User: An aspartate sits between a tryptophan and a glycine on a strand of CdiI, an immunity protein from Burkholderia pseudomallei. What suits an antibody Fv to the surface around it?

Target: MNIDLQRRYDSSDDFFSLGGSVVMKLSADAAIAVCERAGQHGLVVARIEGGIWHFPGFEARLDCIWDGIDPPVDVGVAEQNNLAAAEFVRSESQEHDVFVVTAPEITGW

Starting Fv: VH: QVQLVQSGAEVKKPGASVKVSCKAFGYTFTKDSIHWVRQAPGQGLEWVGWIIPLVGVANYAQKFQGRVTMTRDTSISTAYMELSRLRSDDTAVYYCARLDHKKRALAIWGQGTMVTVSS VL: DIQMTQSPSSVSASVGDRVTIACRASESIDMFLNWYQQRPGKAPQLLIYAASRLQSGVPSRFSGSGSGTDFTLTINSLQPEDFATYYCQQYEWKRSTFGGGTKLEIK

Reply: That aspartate is D67. All structures and outcomes here are computed, not measured. Binder residues carry VH or VL, unprefixed residues are the target's, and numbering runs sequentially along each chain.

User: What does the first candidate, VL F32L/E92F, do?

Reply: VL F32 rests against L62 and I65, and the VL E92 backbone hydrogen-bonds to R47. Predicted affinity rises, making this the current lead. All these contacts persist. Leucine may fit the hydrophobic patch better, though either edit could be responsible.

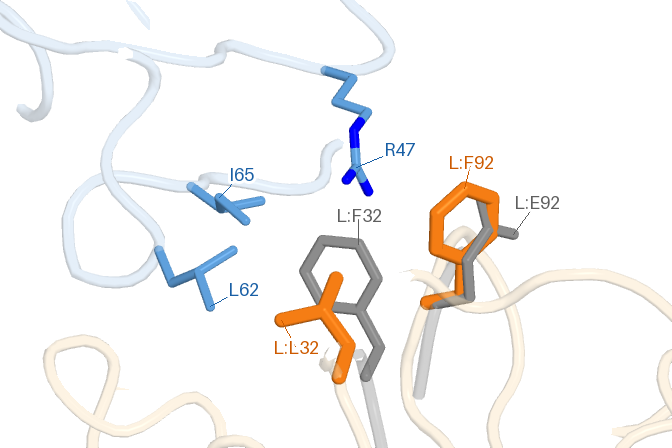
VL F32L/E92F near R47, L62 and I65, with old side chains gray, new ones orange and target residues blue. Here and below, any dashes link polar atoms that lie close in one sampled model; a bond that most other predictions lack is treated as absent in the text.

User: And VH L54W/K102R?

Reply: VH L54 touches A84, while VH K102 touches D63 and forms salt bridges with E92 and E95. This candidate comes out behind in the prediction. Tryptophan meets E87 instead, and arginine adds a bridge to D63. The extra bulk may outweigh that pairing.

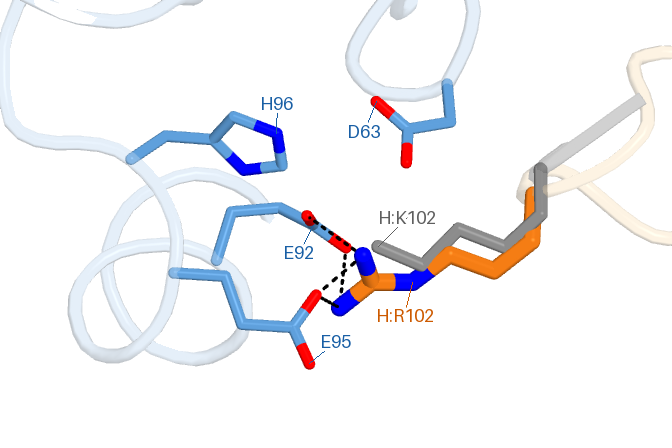
VH K102R with D63, E92, E95 and H96.

User: What about VH H101K with VL M31L?

Reply: VH H101 lies against F88 and hydrogen-bonds to E92; VL M31 grazes L62. Predicted affinity is higher, and both edits are kept. Lysine hydrogen-bonds to S91, and leucine settles against L62. Closer packing or positive charge near the acidic helix could explain it.

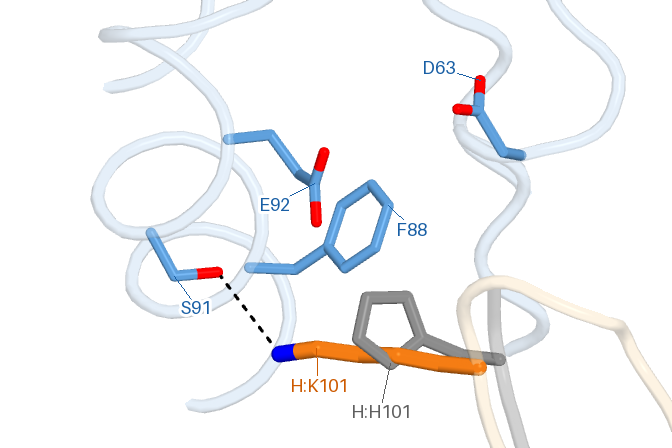
VH H101K with D63, F88, S91 and E92.

User: VH L54W with VL L32Y?

Reply: VH L54 contacts A84 and E87, and VL L32 contacts L62 and I65. Predicted affinity falls sharply. Both rings keep those partners, but VL L31 loses L62, suggesting that larger residues disturb nearby packing.

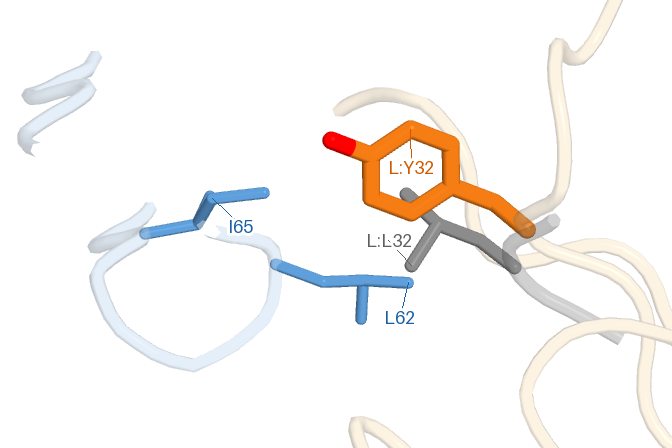
VL L32Y beside L62 and I65.

User: How about VH I52L with VL W93R?

Reply: VH I52 touches W66, and VL W93 lies against R47 and W109. Predicted affinity is about level, so the current lead stays. Leucine retains W66, while arginine only brushes R47. The tryptophan's packing may be dispensable.

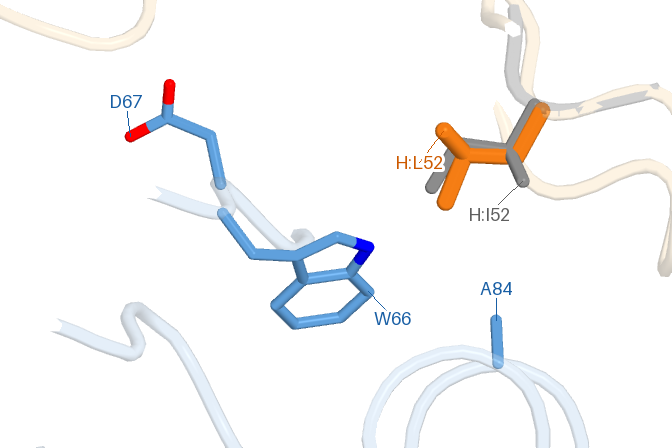
VH I52L with W66, D67 and A84.

User: VH L54R with VL K94Y?

Reply: VH L54 touches A84 and E87, and VL K94 forms a salt bridge with D70. By the model, this candidate is far less likely to bind. It has no reliable placement. Tyrosine cannot replace the charge facing D70, which is one plausible cause.

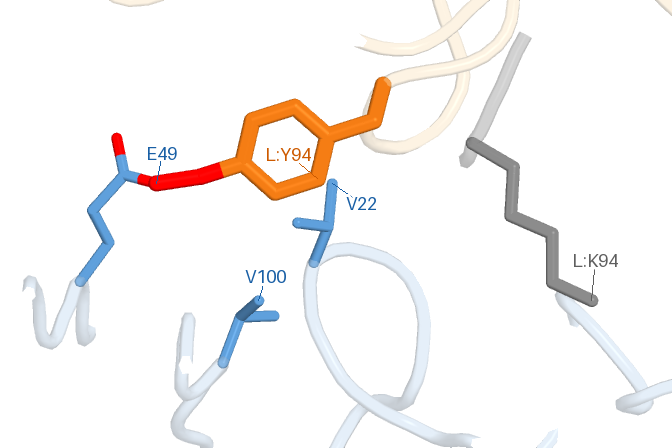
VL K94Y with V22, E49 and V100, the old binder overlaid on the new pose.

User: What happens with VL Y91L/F92A?

Reply: VL Y91 touches and hydrogen-bonds to D67, and the VL F92 backbone bonds to R47. Predicted affinity is lower. Alanine preserves the backbone bond, but leucine makes no lasting contact. Losing a hydroxyl partner for D67 may contribute.

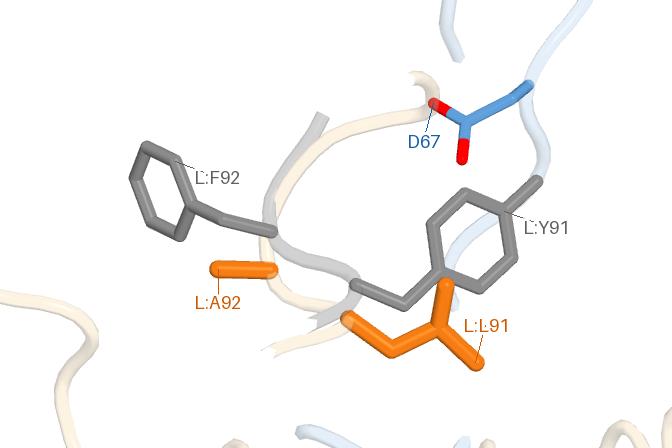
VL Y91L/F92A near D67.

User: VH L106F with VL L32F?

Reply: VH L106 has no stable target contact, and VL L32 meets L62 and I65. The pair comes out behind in the prediction. Those contacts are unchanged, but VL L31 again loses L62, hinting that a ring next door crowds it.

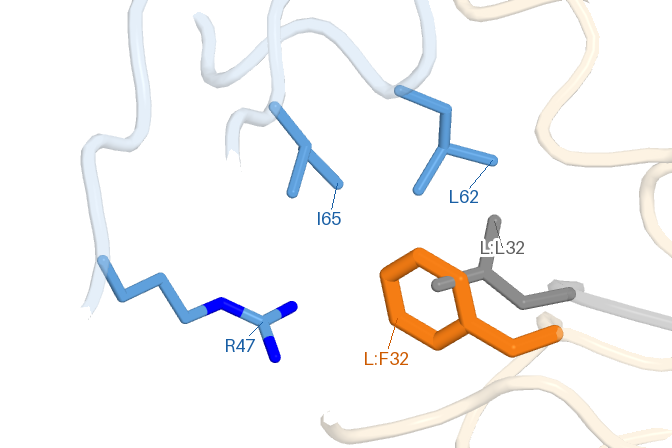
VL L32F with R47, L62 and I65.

User: And VH L99K/K101Y with VL L32F?

Reply: VH L99 lacks a regular partner, VH K101 bonds to S91, and VL L32 touches L62 and I65. Predicted affinity falls steeply. VH K99 bridges to D67 and VH Y101 engages F88 and E92, but VL Y91 loses its D67 bond and VL L31 loses L62. The new contacts apparently cannot offset the disruption.

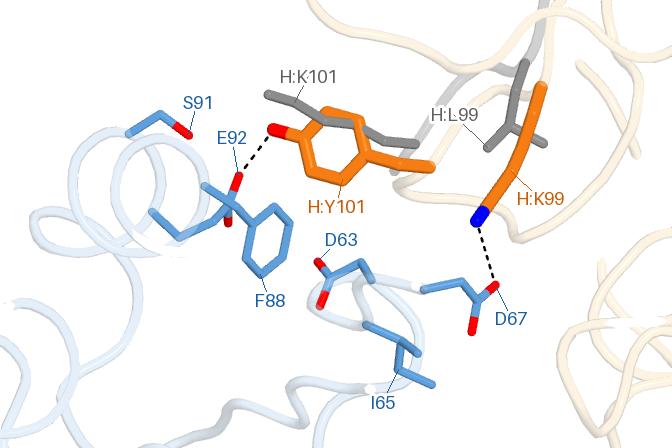
VH L99K/K101Y with D63, I65, D67, F88, S91 and E92.

User: What of VH S33V/L99F with VL S96Y?

Reply: None of the old residues touches the target consistently. This candidate is more likely to bind, by the model, and becomes the current lead. VL Y96 hydrogen-bonds to D67, while the new VH residues make no lasting contact. Tyrosine's longer reach may help, though indirect VH effects remain possible.

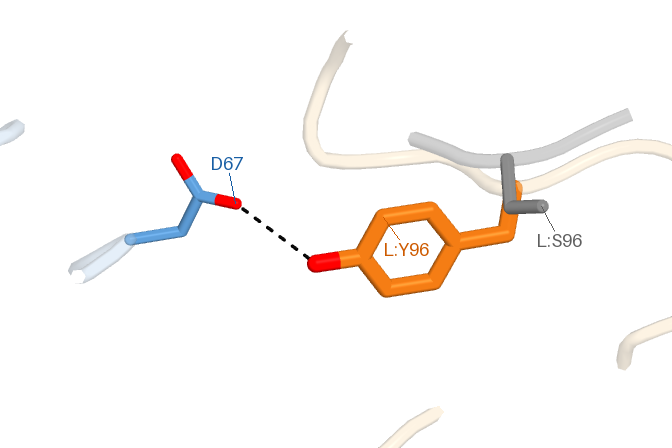
VL S96Y beside D67.

User: VH V55T/V57I/A58Y?

Reply: VH V55 contacts Q80 and A84, VH V57 contacts I69, Q80 and N81, and VH A58 grazes I69. Predicted affinity is much lower. No dependable arrangement emerges, so new contacts are unknown. This surface may need small nonpolar side chains.

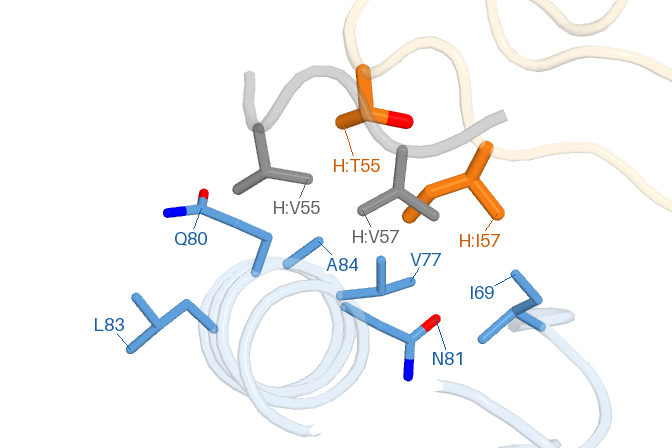
VH V55T/V57I with I69, V77, Q80, N81, L83 and A84.

User: How does VL D30E/R95P fare?

Reply: Neither old residue has a steady target partner. Predicted affinity is essentially unchanged, and neither edit is kept. Glutamate just brushes L62 and proline finds no partner, consistent with peripheral roles.

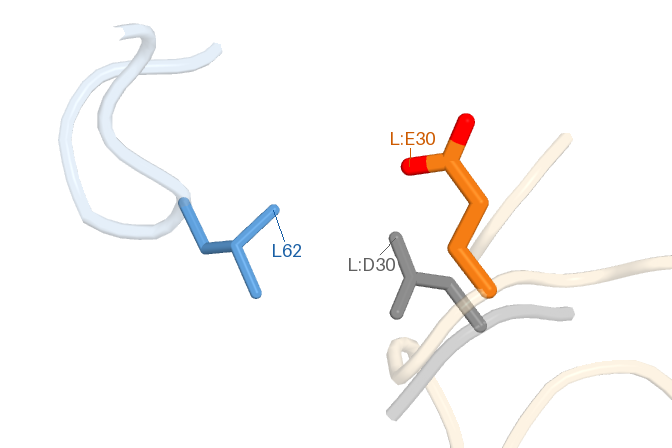
VL D30E near L62.

User: VH A58I/R104A?

Reply: VH A58 grazes I69. VH R104, despite sitting near the positive R47, bridges to D67, lies against I65 and bonds to its backbone. The candidate comes out far behind in the prediction, with its placement uncertain. Alanine cannot supply arginine's charge or reach, a likely cost, though enlarging VH A58 may also hurt.

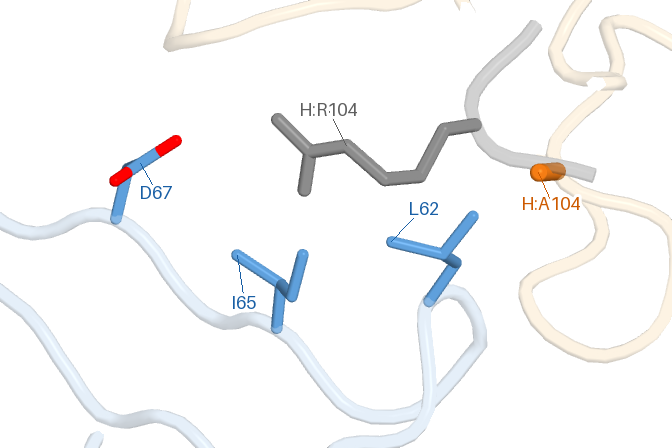
VH R104A with L62, I65 and D67.

User: And VH I52S/V55T with VL K94F?

Reply: VH I52 skims W66 and A84, and VH V55 touches Q80 and A84. VL K94 bridges to D70, touches D67 and bonds to the A46 and G68 backbones. Predicted affinity falls a long way, leaving no trustworthy structure. Removing the charge or making the VH loop more polar could each be costly.

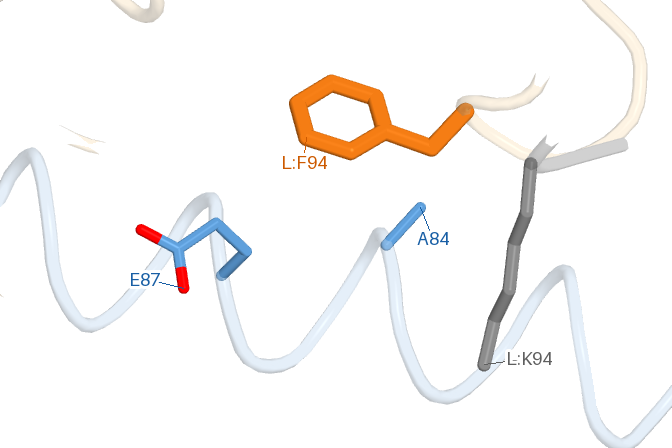
VL K94F with A84 and E87, the old binder overlaid on the new pose.

User: VH K102Y with VL Y96N?

Reply: VH K102 touches D63 and bridges to E92 and E95; VL Y96 bonds to D67. The model makes this candidate less likely to bind. The new tyrosine touches D63 and bonds to E92 but forms no salt bridges, and asparagine loses D67. Either loss could matter.

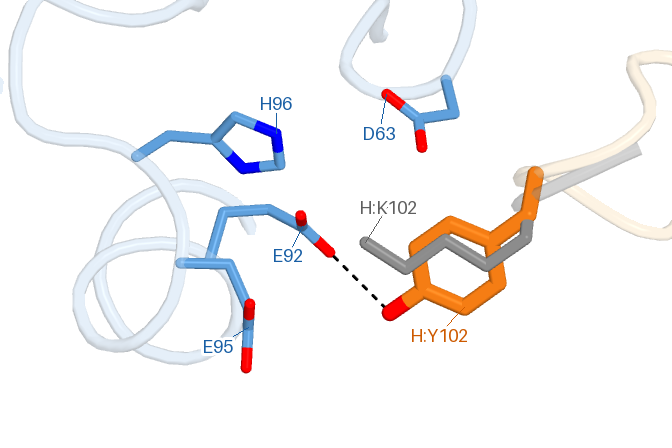
VH K102Y with D63, E92, E95 and H96.

User: What about VL Y91M/R95P?

Reply: In the current lead, neither residue contacts the target steadily. Predicted affinity rises, and both edits are kept. Neither replacement gains a partner, although VH W50 regains D67. Proline's earlier neutral showing points tentatively to methionine, but the contacts do not clearly explain the gain.

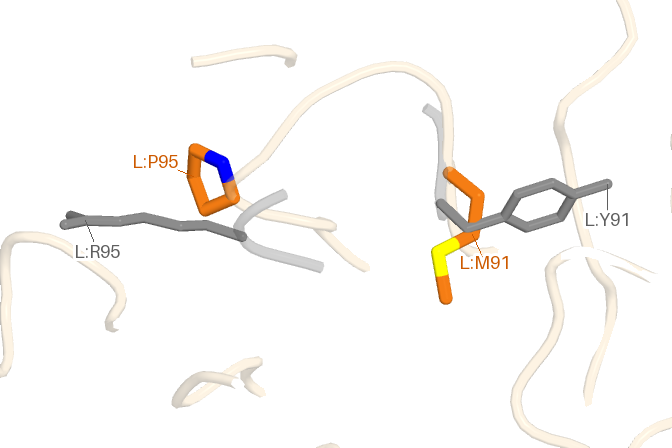
VL Y91M/R95P, with no target residue close enough to draw.

User: VH R104K with VL K94F?

Reply: VH R104 touches I65 and bridges to D67, while VL K94 bridges to D70 and bonds to the G68 backbone. Predicted affinity is far lower, and no reliable pose results. Every candidate replacing VL K94 behaves this way, which implicates it, though always alongside other edits.

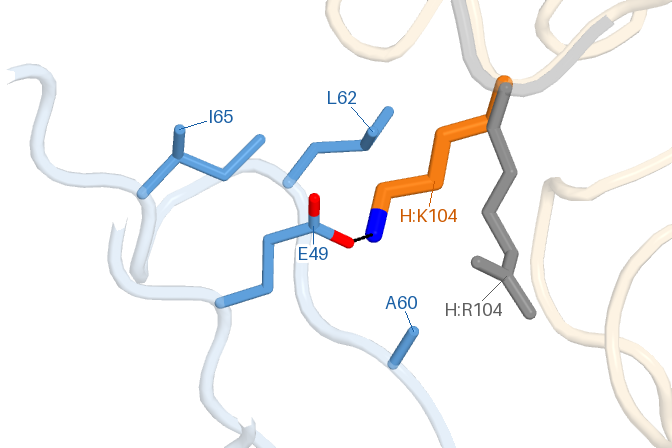
VH R104K with E49, A60, L62 and I65, the old binder overlaid on the new pose.

User: Which design is best overall?

Reply: The current lead, carrying VH S33V/L99F/H101K and VL M31L/F32L/Y91M/E92F/R95P/S96Y. Its predicted affinity is far higher than the starting Fv's, and its interface is modelled with confidence.

Final Fv: VH: QVQLVQSGAEVKKPGASVKVSCKAFGYTFTKDVIHWVRQAPGQGLEWVGWIIPLVGVANYAQKFQGRVTMTRDTSISTAYMELSRLRSDDTAVYYCARFDKKKRALAIWGQGTMVTVSS VL: DIQMTQSPSSVSASVGDRVTIACRASESIDLLLNWYQQRPGKAPQLLIYAASRLQSGVPSRFSGSGSGTDFTLTINSLQPEDFATYYCQQMFWKPYTFGGGTKLEIK

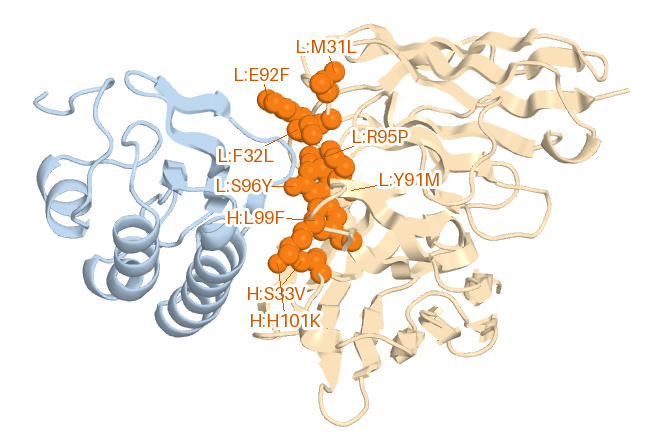
The final complex, with the target pale blue, the binder pale orange and side chains that differ from the start as orange spheres.

User: What does this target want from a binder?

Reply: The predictions favor positive charges facing its acids: VH R104 at D67, VL K94 at D70, and VH K102 at E92 and E95. They also favor long hydrogen-bond donors, with VL Y96 reaching D67 and VH K101 reaching S91. Modest aliphatic side chains suit the packing sites, namely VL L31 and VL L32 on L62, and VH L54, VH V55 and VH V57 along the helix from Q80 to E87.

Because the edits come in groups, individual roles are inferred. Still, the predictions argue against removing those salt bridges, placing rings at VL 32 or VH 54, making VH 55 polar, or enlarging VH 58.